The target is a polyketide cyclase from Gammaproteobacteria. Its binding site combines an alanine-rich helical surface with a neighbouring pocket lined by aromatic and charged side chains.

Target sequence: MSHASGSQTRTFTLPAPCARVFPYFTAEGERQWAPGWAPEMLSGDRKRGSAFRTRAPDGRVTTWIVSAYEPATHRVSYARLAEGSNIGLVDVRCEPADAGRSRISVSYTLTALGSEGDAYVRAFLDDAAYTAYIDEWRQQLTAALAREPR

The starting design is a 74-residue minibinder: DESEEELASEFFIISEEDFELFREYVKEQGLEKQTKYFKVDDFYNVILRGARNIKKVREFFEEEGIEVQYIDPR

Structure prediction before any mutation:
């Protein structure tokens, strides 16, 4: 019996240039906009190989490693293991859009580690749910940008 | 500019049976505008907004003995 797995990608626009937006997608940078995000750095900070962990409200630990960090092209990627649940990849890319805006692409690829992870993976990768999660990101990032105008 | 408290969000999945209790609680507390949900298979995916609402709902789950599985926001 196979475990749930798949990928989702959504793109959205933010009202700021890539150089301003991209730092928000590092482990430390997400503190500025992602509610409840409290990474504990285990080594490094933003470069490839940096590692950290996060904890969900139910105590589930996710351990992360930066698999790519390319600030010149505004890309960052992570591998992550949510203990007892799922393993996956996260890729964030920022590209210039018109009028000094940025187009952000966010991709998740997830695989359940067992039956307890199947519901999580199916829930996260459901088309309507993923769209709503990324729209929450867009709103939170837009508010963060408004608080720190440049 | 929306406040950080109003934009706080929490994501969880909840069984069909427990969702009915949660939905009645949402109505009772007037939280309909701060709650989105999607049925997936035999459970519901829920997005809840607002730091005070998140605290109230967590207390409700504890009082009722409802177990949910939280989805990390990132």
């Amino acid at each position: 019996m196979s475990h749930a797995s798949g990928s989702q990608t959504r793109t959205f626009t933010l009202p700021a240039p890539c150089a301003r937006v991209f730092p928000y997608f590092t482990a430390e940078g997400e503190r500025q906009w992602a509610p409840g995000w409290a990474p504990e750095m285990l080594s490094g900070d933003r470069k490839r190989g940096s590692a950290f962990r996060t904890r969900a409200p139910d105590g589930r630990v996710t351990t992360w490693i930066v698999s790519a960090y390319e600030p010149a092209t505004h890309r960052v990627s992570y591998a992550r293991l949510a203990e007892g649940s799922n393993i996956g990849l996260v890729d964030v890319r920022c590209e210039p859009a018109d009028a000094g805006r940025s187009r952000i692409s966010v991709s998740y690829t997830l695989t359940a580690l067992g039956s307890e992870g199947d519901a999580y993976v199916r829930a996260f990768l459901d088309d309507a749910a993923y769209t709503a999660y990324i729209d929450e990101w867009r709103q939170q990032l837009t508010a963060a940008l408004a608080r720190e105008p440049r | 500019d929306e406040s950080e408290e109003e934009l706080a969000s929490e994501f969880f999945i909840i069984s069909e049976e427990d969702f009915e209790l949660f939905r009645e609680y949402v109505k009772e507390q007037g939280l309909e505008k701060q709650t989105k949900y999607f049925k997936v298979d035999d459970f519901y995916n829920v997005i809840l907004r607002g730091a005070r609402n998140i605290k109230k709902v967590r207390e409700f789950f504890e009082e009722e003995g409802i177990e949910v599985q939280y989805i990390d926001p990132r």

The binder lays its strands across the target's helices, around target Ala123, Tyr133 and Glu136, while its C-terminal tail reaches toward target Trp37 and Trp137. All structures and outcomes here are computed predictions, with nothing measured at the bench. Below, target residues are labelled as such, and all others belong to the binder.

## Design 1: Asp72

Proline in place of Asp72 is predicted to be harmless. This tail position trades a backbone hydrogen bond to target Tyr120 for one to target Tyr133, and the ring rests against target Ala56. Gains and losses elsewhere seem to balance, and the starting design stays.

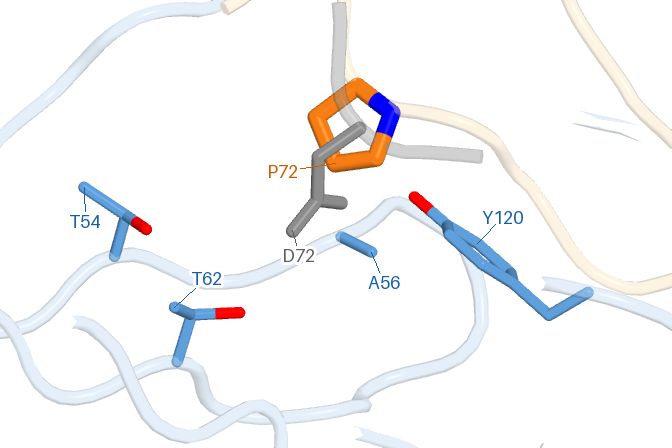
Proline in place of Asp72 near target Ala56 and Tyr120, with the old side chain gray, the new one orange and target residues blue. The close-ups each come from a single predicted structure, whose polar contacts are dashed; the description keeps to bonds found in a majority of the models.

## Design 2: Ile71

Phenylalanine in place of Ile71 is expected to enhance affinity. Both side chains touch target Tyr120 and Phe124, but the ring meets target Ala123 instead of Tyr133. Next door, Asp72 gains a salt bridge to target Arg80, so the benefit may come from how the whole tail settles. This becomes the best design so far.

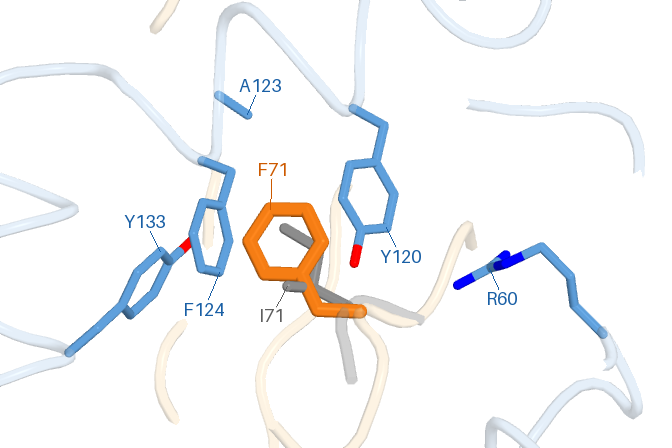
Phenylalanine in place of Ile71, with target Tyr120, Ala123, Phe124 and Tyr133.

## Design 3: Asp72

Leucine in place of Asp72 scores far below the best design so far. The aspartate by now forms salt bridges with target Arg60 and Arg80 and hydrogen bonds with target Thr62 and Tyr120, whereas leucine finds no lasting partner. Proline may have been tolerated earlier because those salt bridges had not yet formed. Asp72 stays.

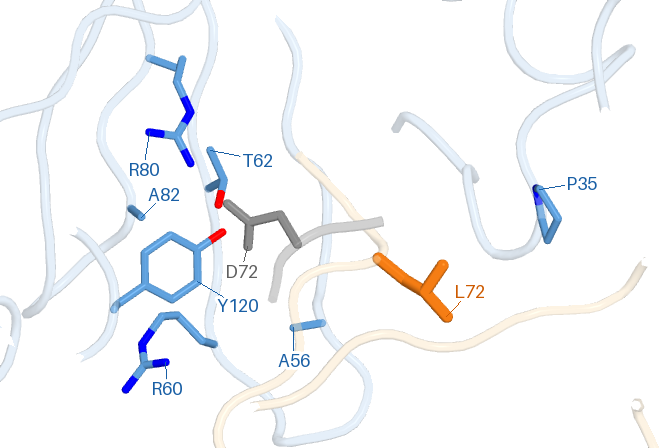
Leucine in place of Asp72, with target Arg60, Thr62, Arg80 and Tyr120.

## Design 4: Phe38

Histidine in place of Phe38 is predicted to be harmful and is dropped. On the second strand, phenylalanine covers target Ala128, Ala129 and Ala132. Histidine adds a hydrogen bond to the backbone of target Ala129 but loses target Ala132. This patch of methyl groups probably prefers the larger, less polar ring.

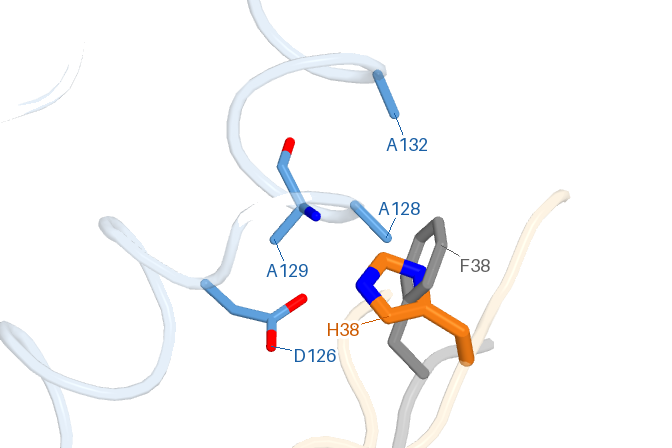
Histidine in place of Phe38 beside target Ala128, Ala129 and Ala132.

## Design 5: Leu7 and Phe71

Phenylalanine in place of Leu7 and tyrosine in place of Phe71 are predicted to be tolerated together. Position 7, in the first helix, keeps its backbone hydrogen bond to target Gln140 and shifts its packing from target Gln139 to Ala143. Tyr71 retains target Phe124 and exchanges target Tyr120 and Ala123 for Tyr133. Neither mutation is kept.

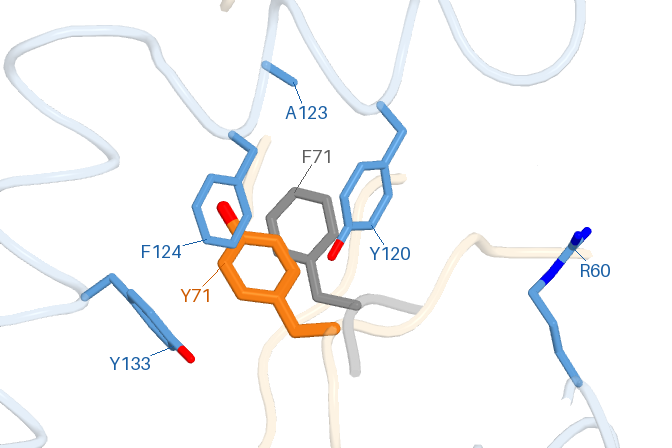
Tyrosine in place of Phe71 among target Tyr120, Phe124 and Tyr133.

## Design 6: Ser9 and Asp41

Aspartate in place of Ser9, with serine in place of Asp41, is expected to reduce affinity. Asp9, on the first strand, still hydrogen bonds to target Gln140 but brings a negative charge near target Glu136. Loop position 41 loses only a glancing contact with target Arg122. Repulsion is plausible, though not isolated, and both mutations are discarded.

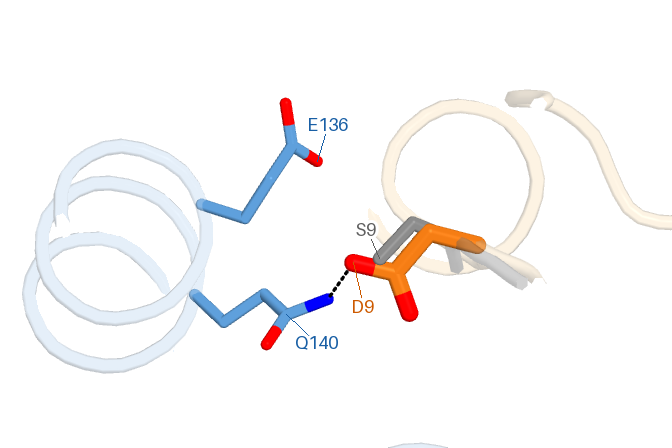
Aspartate in place of Ser9 near target Glu136 and Gln140.

## Design 7: Ile13 and Arg74

Aspartate in place of Ile13 plus glutamine in place of Arg74 is predicted to be severely damaging. Ile13, on the first strand, lies against target Ala119, Tyr120 and Ala123, a surface that aspartate hardly engages. At the tail's end, Gln74 remains by target Trp37 and Trp137 but loses the salt bridge to target Glu30. Either loss could matter, and neither mutation is kept.

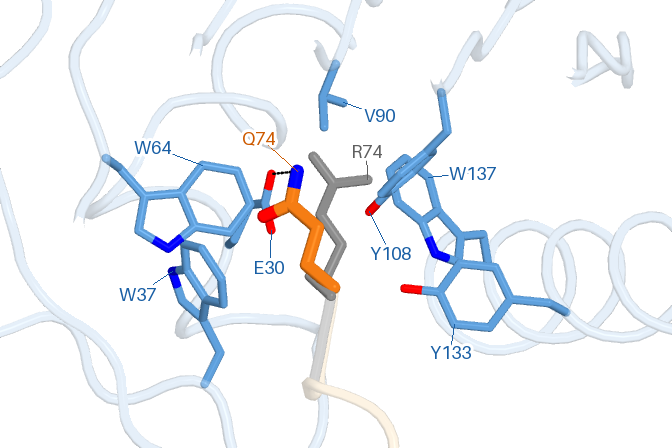
Glutamine in place of Arg74, with target Glu30, Trp37, Tyr108 and Trp137.

## Design 8: Leu7 and Gln69

With threonine in place of Leu7 and phenylalanine in place of Gln69, the binder scores far below the best design so far. Thr7 loses the packing against target Gln139 and the backbone hydrogen bond to target Gln140. In the tail, Phe69 leaves target Tyr120 and only grazes target Asp58. Two separate regions appear to loosen, and the pair is dropped.

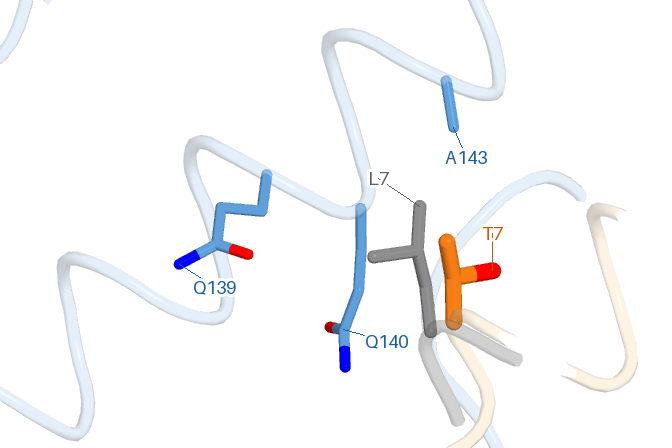
Threonine in place of Leu7 near target Gln139, Gln140 and Ala143.

## Design 9: Arg74

Isoleucine in place of Arg74 is expected to leave affinity about unchanged. Arginine sits among target Trp33, Trp37 and Trp137 and pairs with target Glu30. Isoleucine settles differently, against target Tyr133, Glu136 and Trp137, with a hydrogen bond between its backbone and that of target Gly36. This alternative arrangement may offset the missing salt bridge. Arg74 stays.

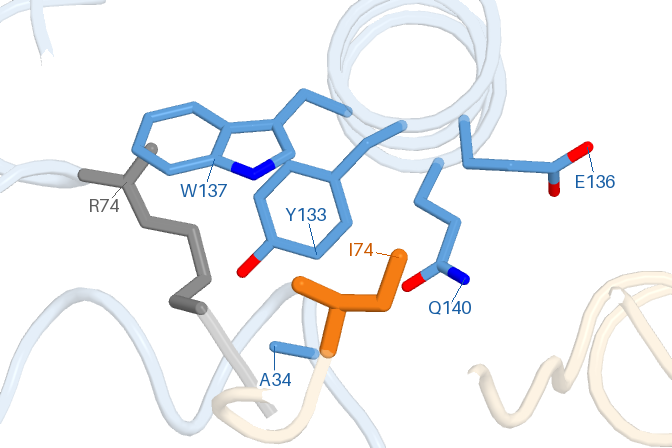
Isoleucine in place of Arg74 near target Tyr133, Glu136 and Trp137, with the old binder laid onto the new pose.

## Design 10: Asp1

Glutamine in place of Asp1 is predicted to be harmless. Neither residue holds a contact with the target, which fits the lack of effect at the N-terminus. The mutation is not carried forward.

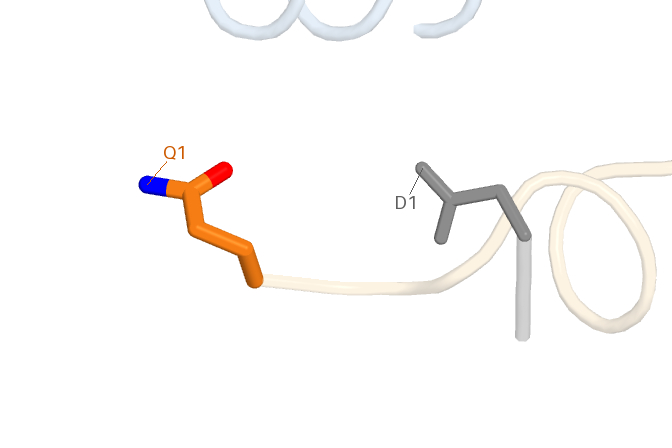
Glutamine in place of Asp1, with the old binder laid onto the new pose and no target residue close enough to draw.

## Design 11: Asp41 and Arg74

Serine in place of Asp41 and glutamate in place of Arg74 are expected to reduce affinity sharply. Ser41 again has no stable contact. Glu74 stays among the target's tryptophans, but puts a like charge beside target Glu30 where there was a salt bridge. That reversal is the likelier cause, although the serine is never tested alone. Both are dropped.

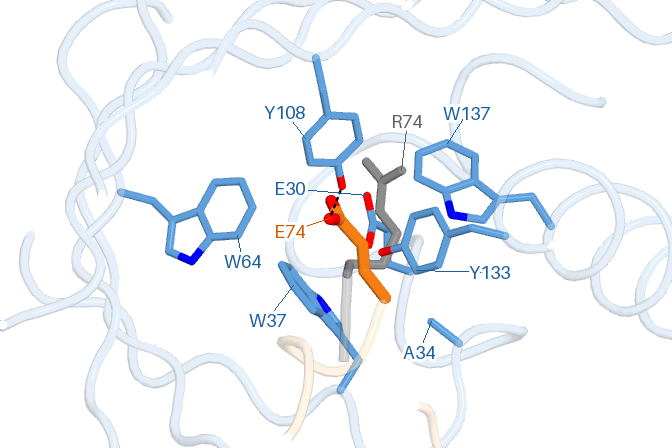
Glutamate in place of Arg74, with target Glu30, Trp37, Trp64 and Trp137.

## Design 12: Arg49

Leucine in place of Arg49 is predicted to be very harmful. From the third strand, arginine makes a salt bridge to target Glu136 and a hydrogen bond to target Gln139. Leucine can make neither, and nearby Ile47 also loses its packing against target Ala132 and Glu136. The long, charged side chain seems to anchor this part of the sheet, and it stays.

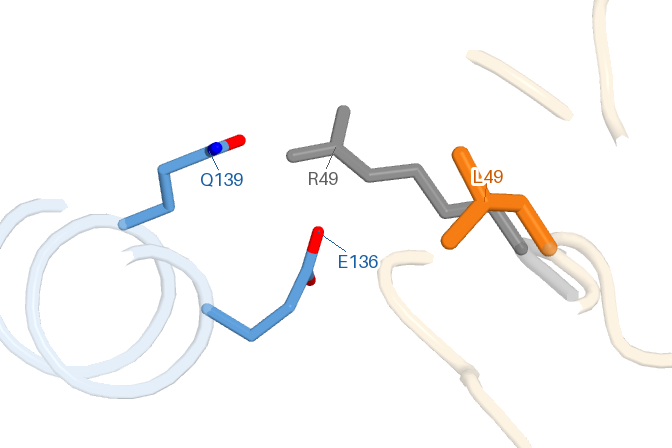
Leucine in place of Arg49 beside target Glu136 and Gln139.

## Design 13: Phe11 and Phe71

Lysine in place of Phe11, together with valine in place of Phe71, is predicted to be advantageous. On the first strand, Lys11 packs against target Tyr133 and Glu136 as the ring did, and its charge may suit that glutamate, though no salt bridge appears. Val71 keeps target Tyr120 and Phe124 but releases target Ala123, while Asp72 gains a backbone hydrogen bond to target Tyr133. Neither mutation can take sole credit, and both enter the best design so far.

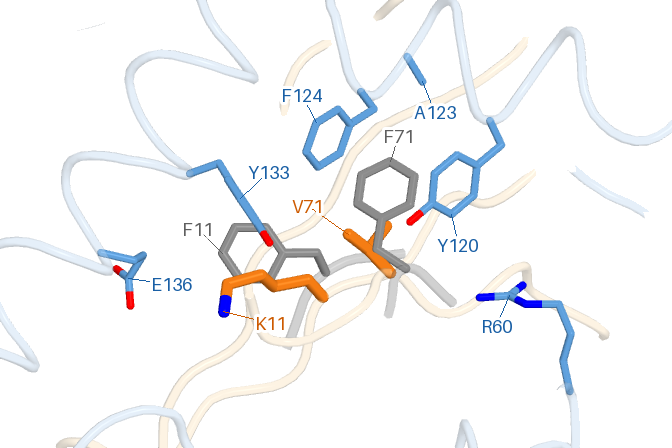
Valine in place of Phe71 and lysine in place of Phe11, with target Tyr120, Phe124, Tyr133 and Glu136.

## Design 14: Asp72

Glutamate in place of Asp72 scores below the best design so far. It preserves the salt bridge to target Arg80 and adds packing against target Trp64, but the backbone hydrogen bond to target Tyr133 disappears. Charge alone seems insufficient here, perhaps because the extra methylene displaces the tail. Aspartate is retained.

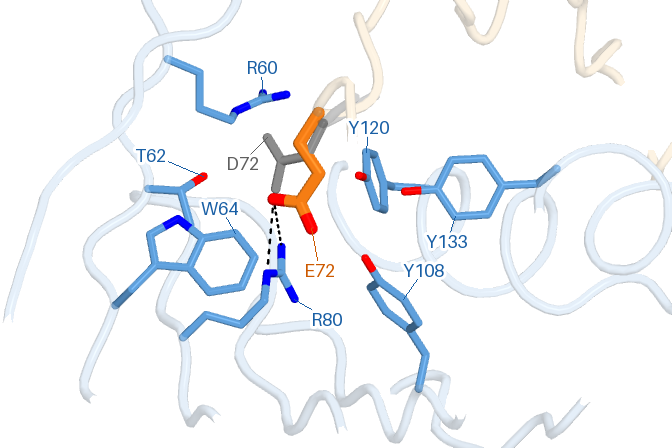
Glutamate in place of Asp72 near target Trp64, Arg80 and Tyr133.

## Design 15: Glu17 and Phe38

Combining lysine in place of Glu17 with histidine in place of Phe38 is predicted to be highly damaging. Histidine keeps target Ala128 but loses target Ala129 and Ala132. Position 17, in the second helix, has no lasting target contact before or after, so the contacts do not fully explain the size of the drop. Neither mutation is kept.

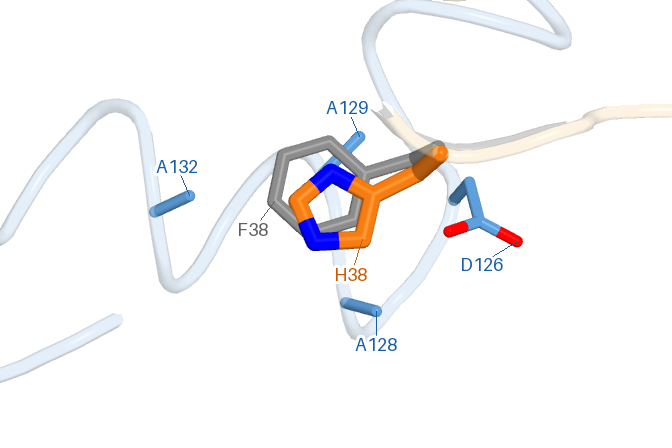
Histidine in place of Phe38, with target Asp126, Ala128, Ala129 and Ala132.

## Design 16: Phe38 and Arg74

Histidine in place of Phe38 with methionine in place of Arg74 is expected to reduce affinity. His38 again reaches only target Ala128 of the alanine patch. Met74 occupies the aromatic pocket and keeps the backbone hydrogen bonds to target Tyr108 and Tyr133, but cannot form a salt bridge with target Glu30. Both changes may contribute, and both are set aside.

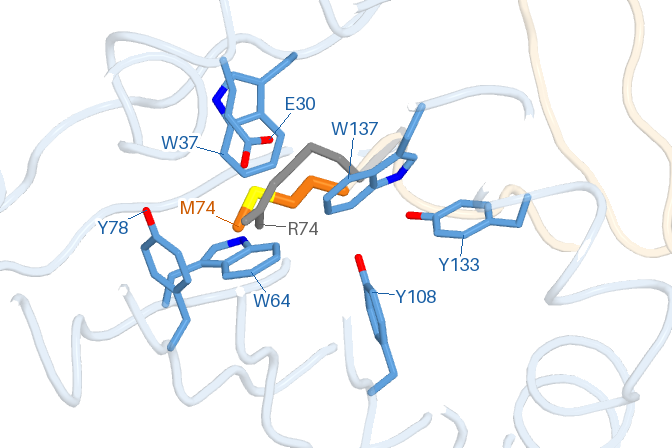
Methionine in place of Arg74 among target Glu30, Trp37, Trp64, Tyr78 and Trp137.

## Design 17: Phe38 and Gln69

Histidine in place of Phe38 and methionine in place of Gln69 score about level with the best design so far. His38 shows the same reduced coverage, but Met69 rests against target Glu116 and Tyr120, which glutamine only brushed. Lys36 also gains a salt bridge to target Glu136. These additions may compensate for the histidine, but the pair is not adopted.

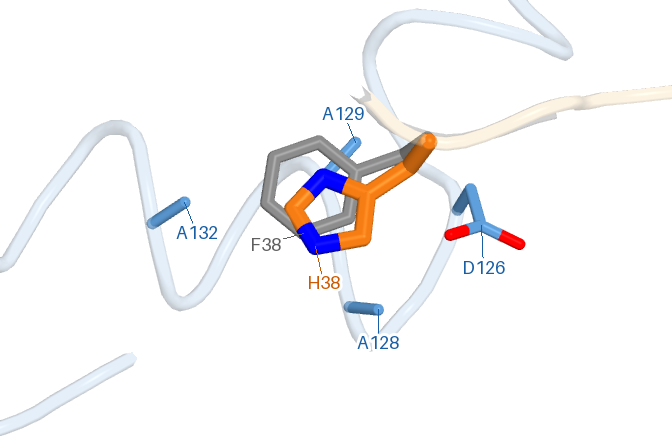
Histidine in place of Phe38 near target Ala128, Ala129 and Ala132.

## Design 18: Lys33 and Arg74

Aspartate in place of Lys33 plus methionine in place of Arg74 is predicted to be harmful. Loop position 33 has no stable target contact in either form. Met74 again keeps much of the pocket packing while giving up the salt bridge to target Glu30. That loss is a reasonable suspect, though methionine is never tested alone. Both mutations are dropped.

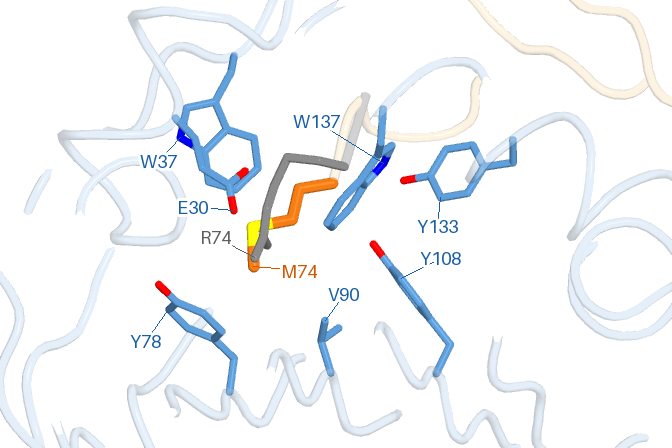
Methionine in place of Arg74, with target Glu30, Trp37, Tyr108 and Tyr133.

## What this target wants

The best overall is design 13, which scores far above the start and carries lysine in place of Phe11 and valine in place of Ile71. Its interface is predicted with confidence.

Final sequence: DESEEELASEKFIISEEDFELFREYVKEQGLEKQTKYFKVDDFYNVILRGARNIKKVREFFEEEGIEVQYVDPR

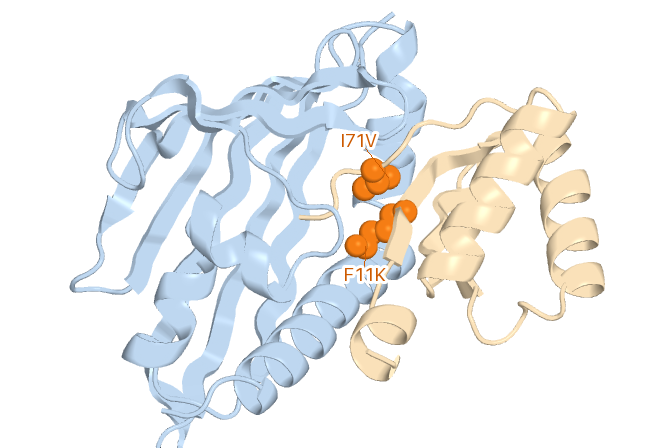
The final complex, with the target pale blue, the binder pale orange and side chains that differ from the start as orange spheres.

On the binder's sheet, the predictions favor nonpolar side chains over the target's alanines: Phe38 on target Ala128, Ala129 and Ala132, and probably Ile13 on target Tyr120 and Ala123. Near target Glu136 they favor positive charge, most clearly Arg49, with Lys11 supported only as part of a pair.

In the tail, they favor a hydrophobic residue at position 71 against target Tyr120 and Phe124, and it need not be aromatic. Position 72 is best served by a short acidic side chain facing target Arg80. Arg74 suits the pocket, apparently by combining tryptophan packing with a salt bridge to target Glu30, although isoleucine is tolerated in a different arrangement.

The predictions argue against leucine at position 49 or 72, a longer acid at 72, and histidine at 38 without compensation elsewhere. Less directly, the paired mutations suggest avoiding acidic side chains beside target Glu30 or Glu136, or over the nonpolar surface around target Ala123.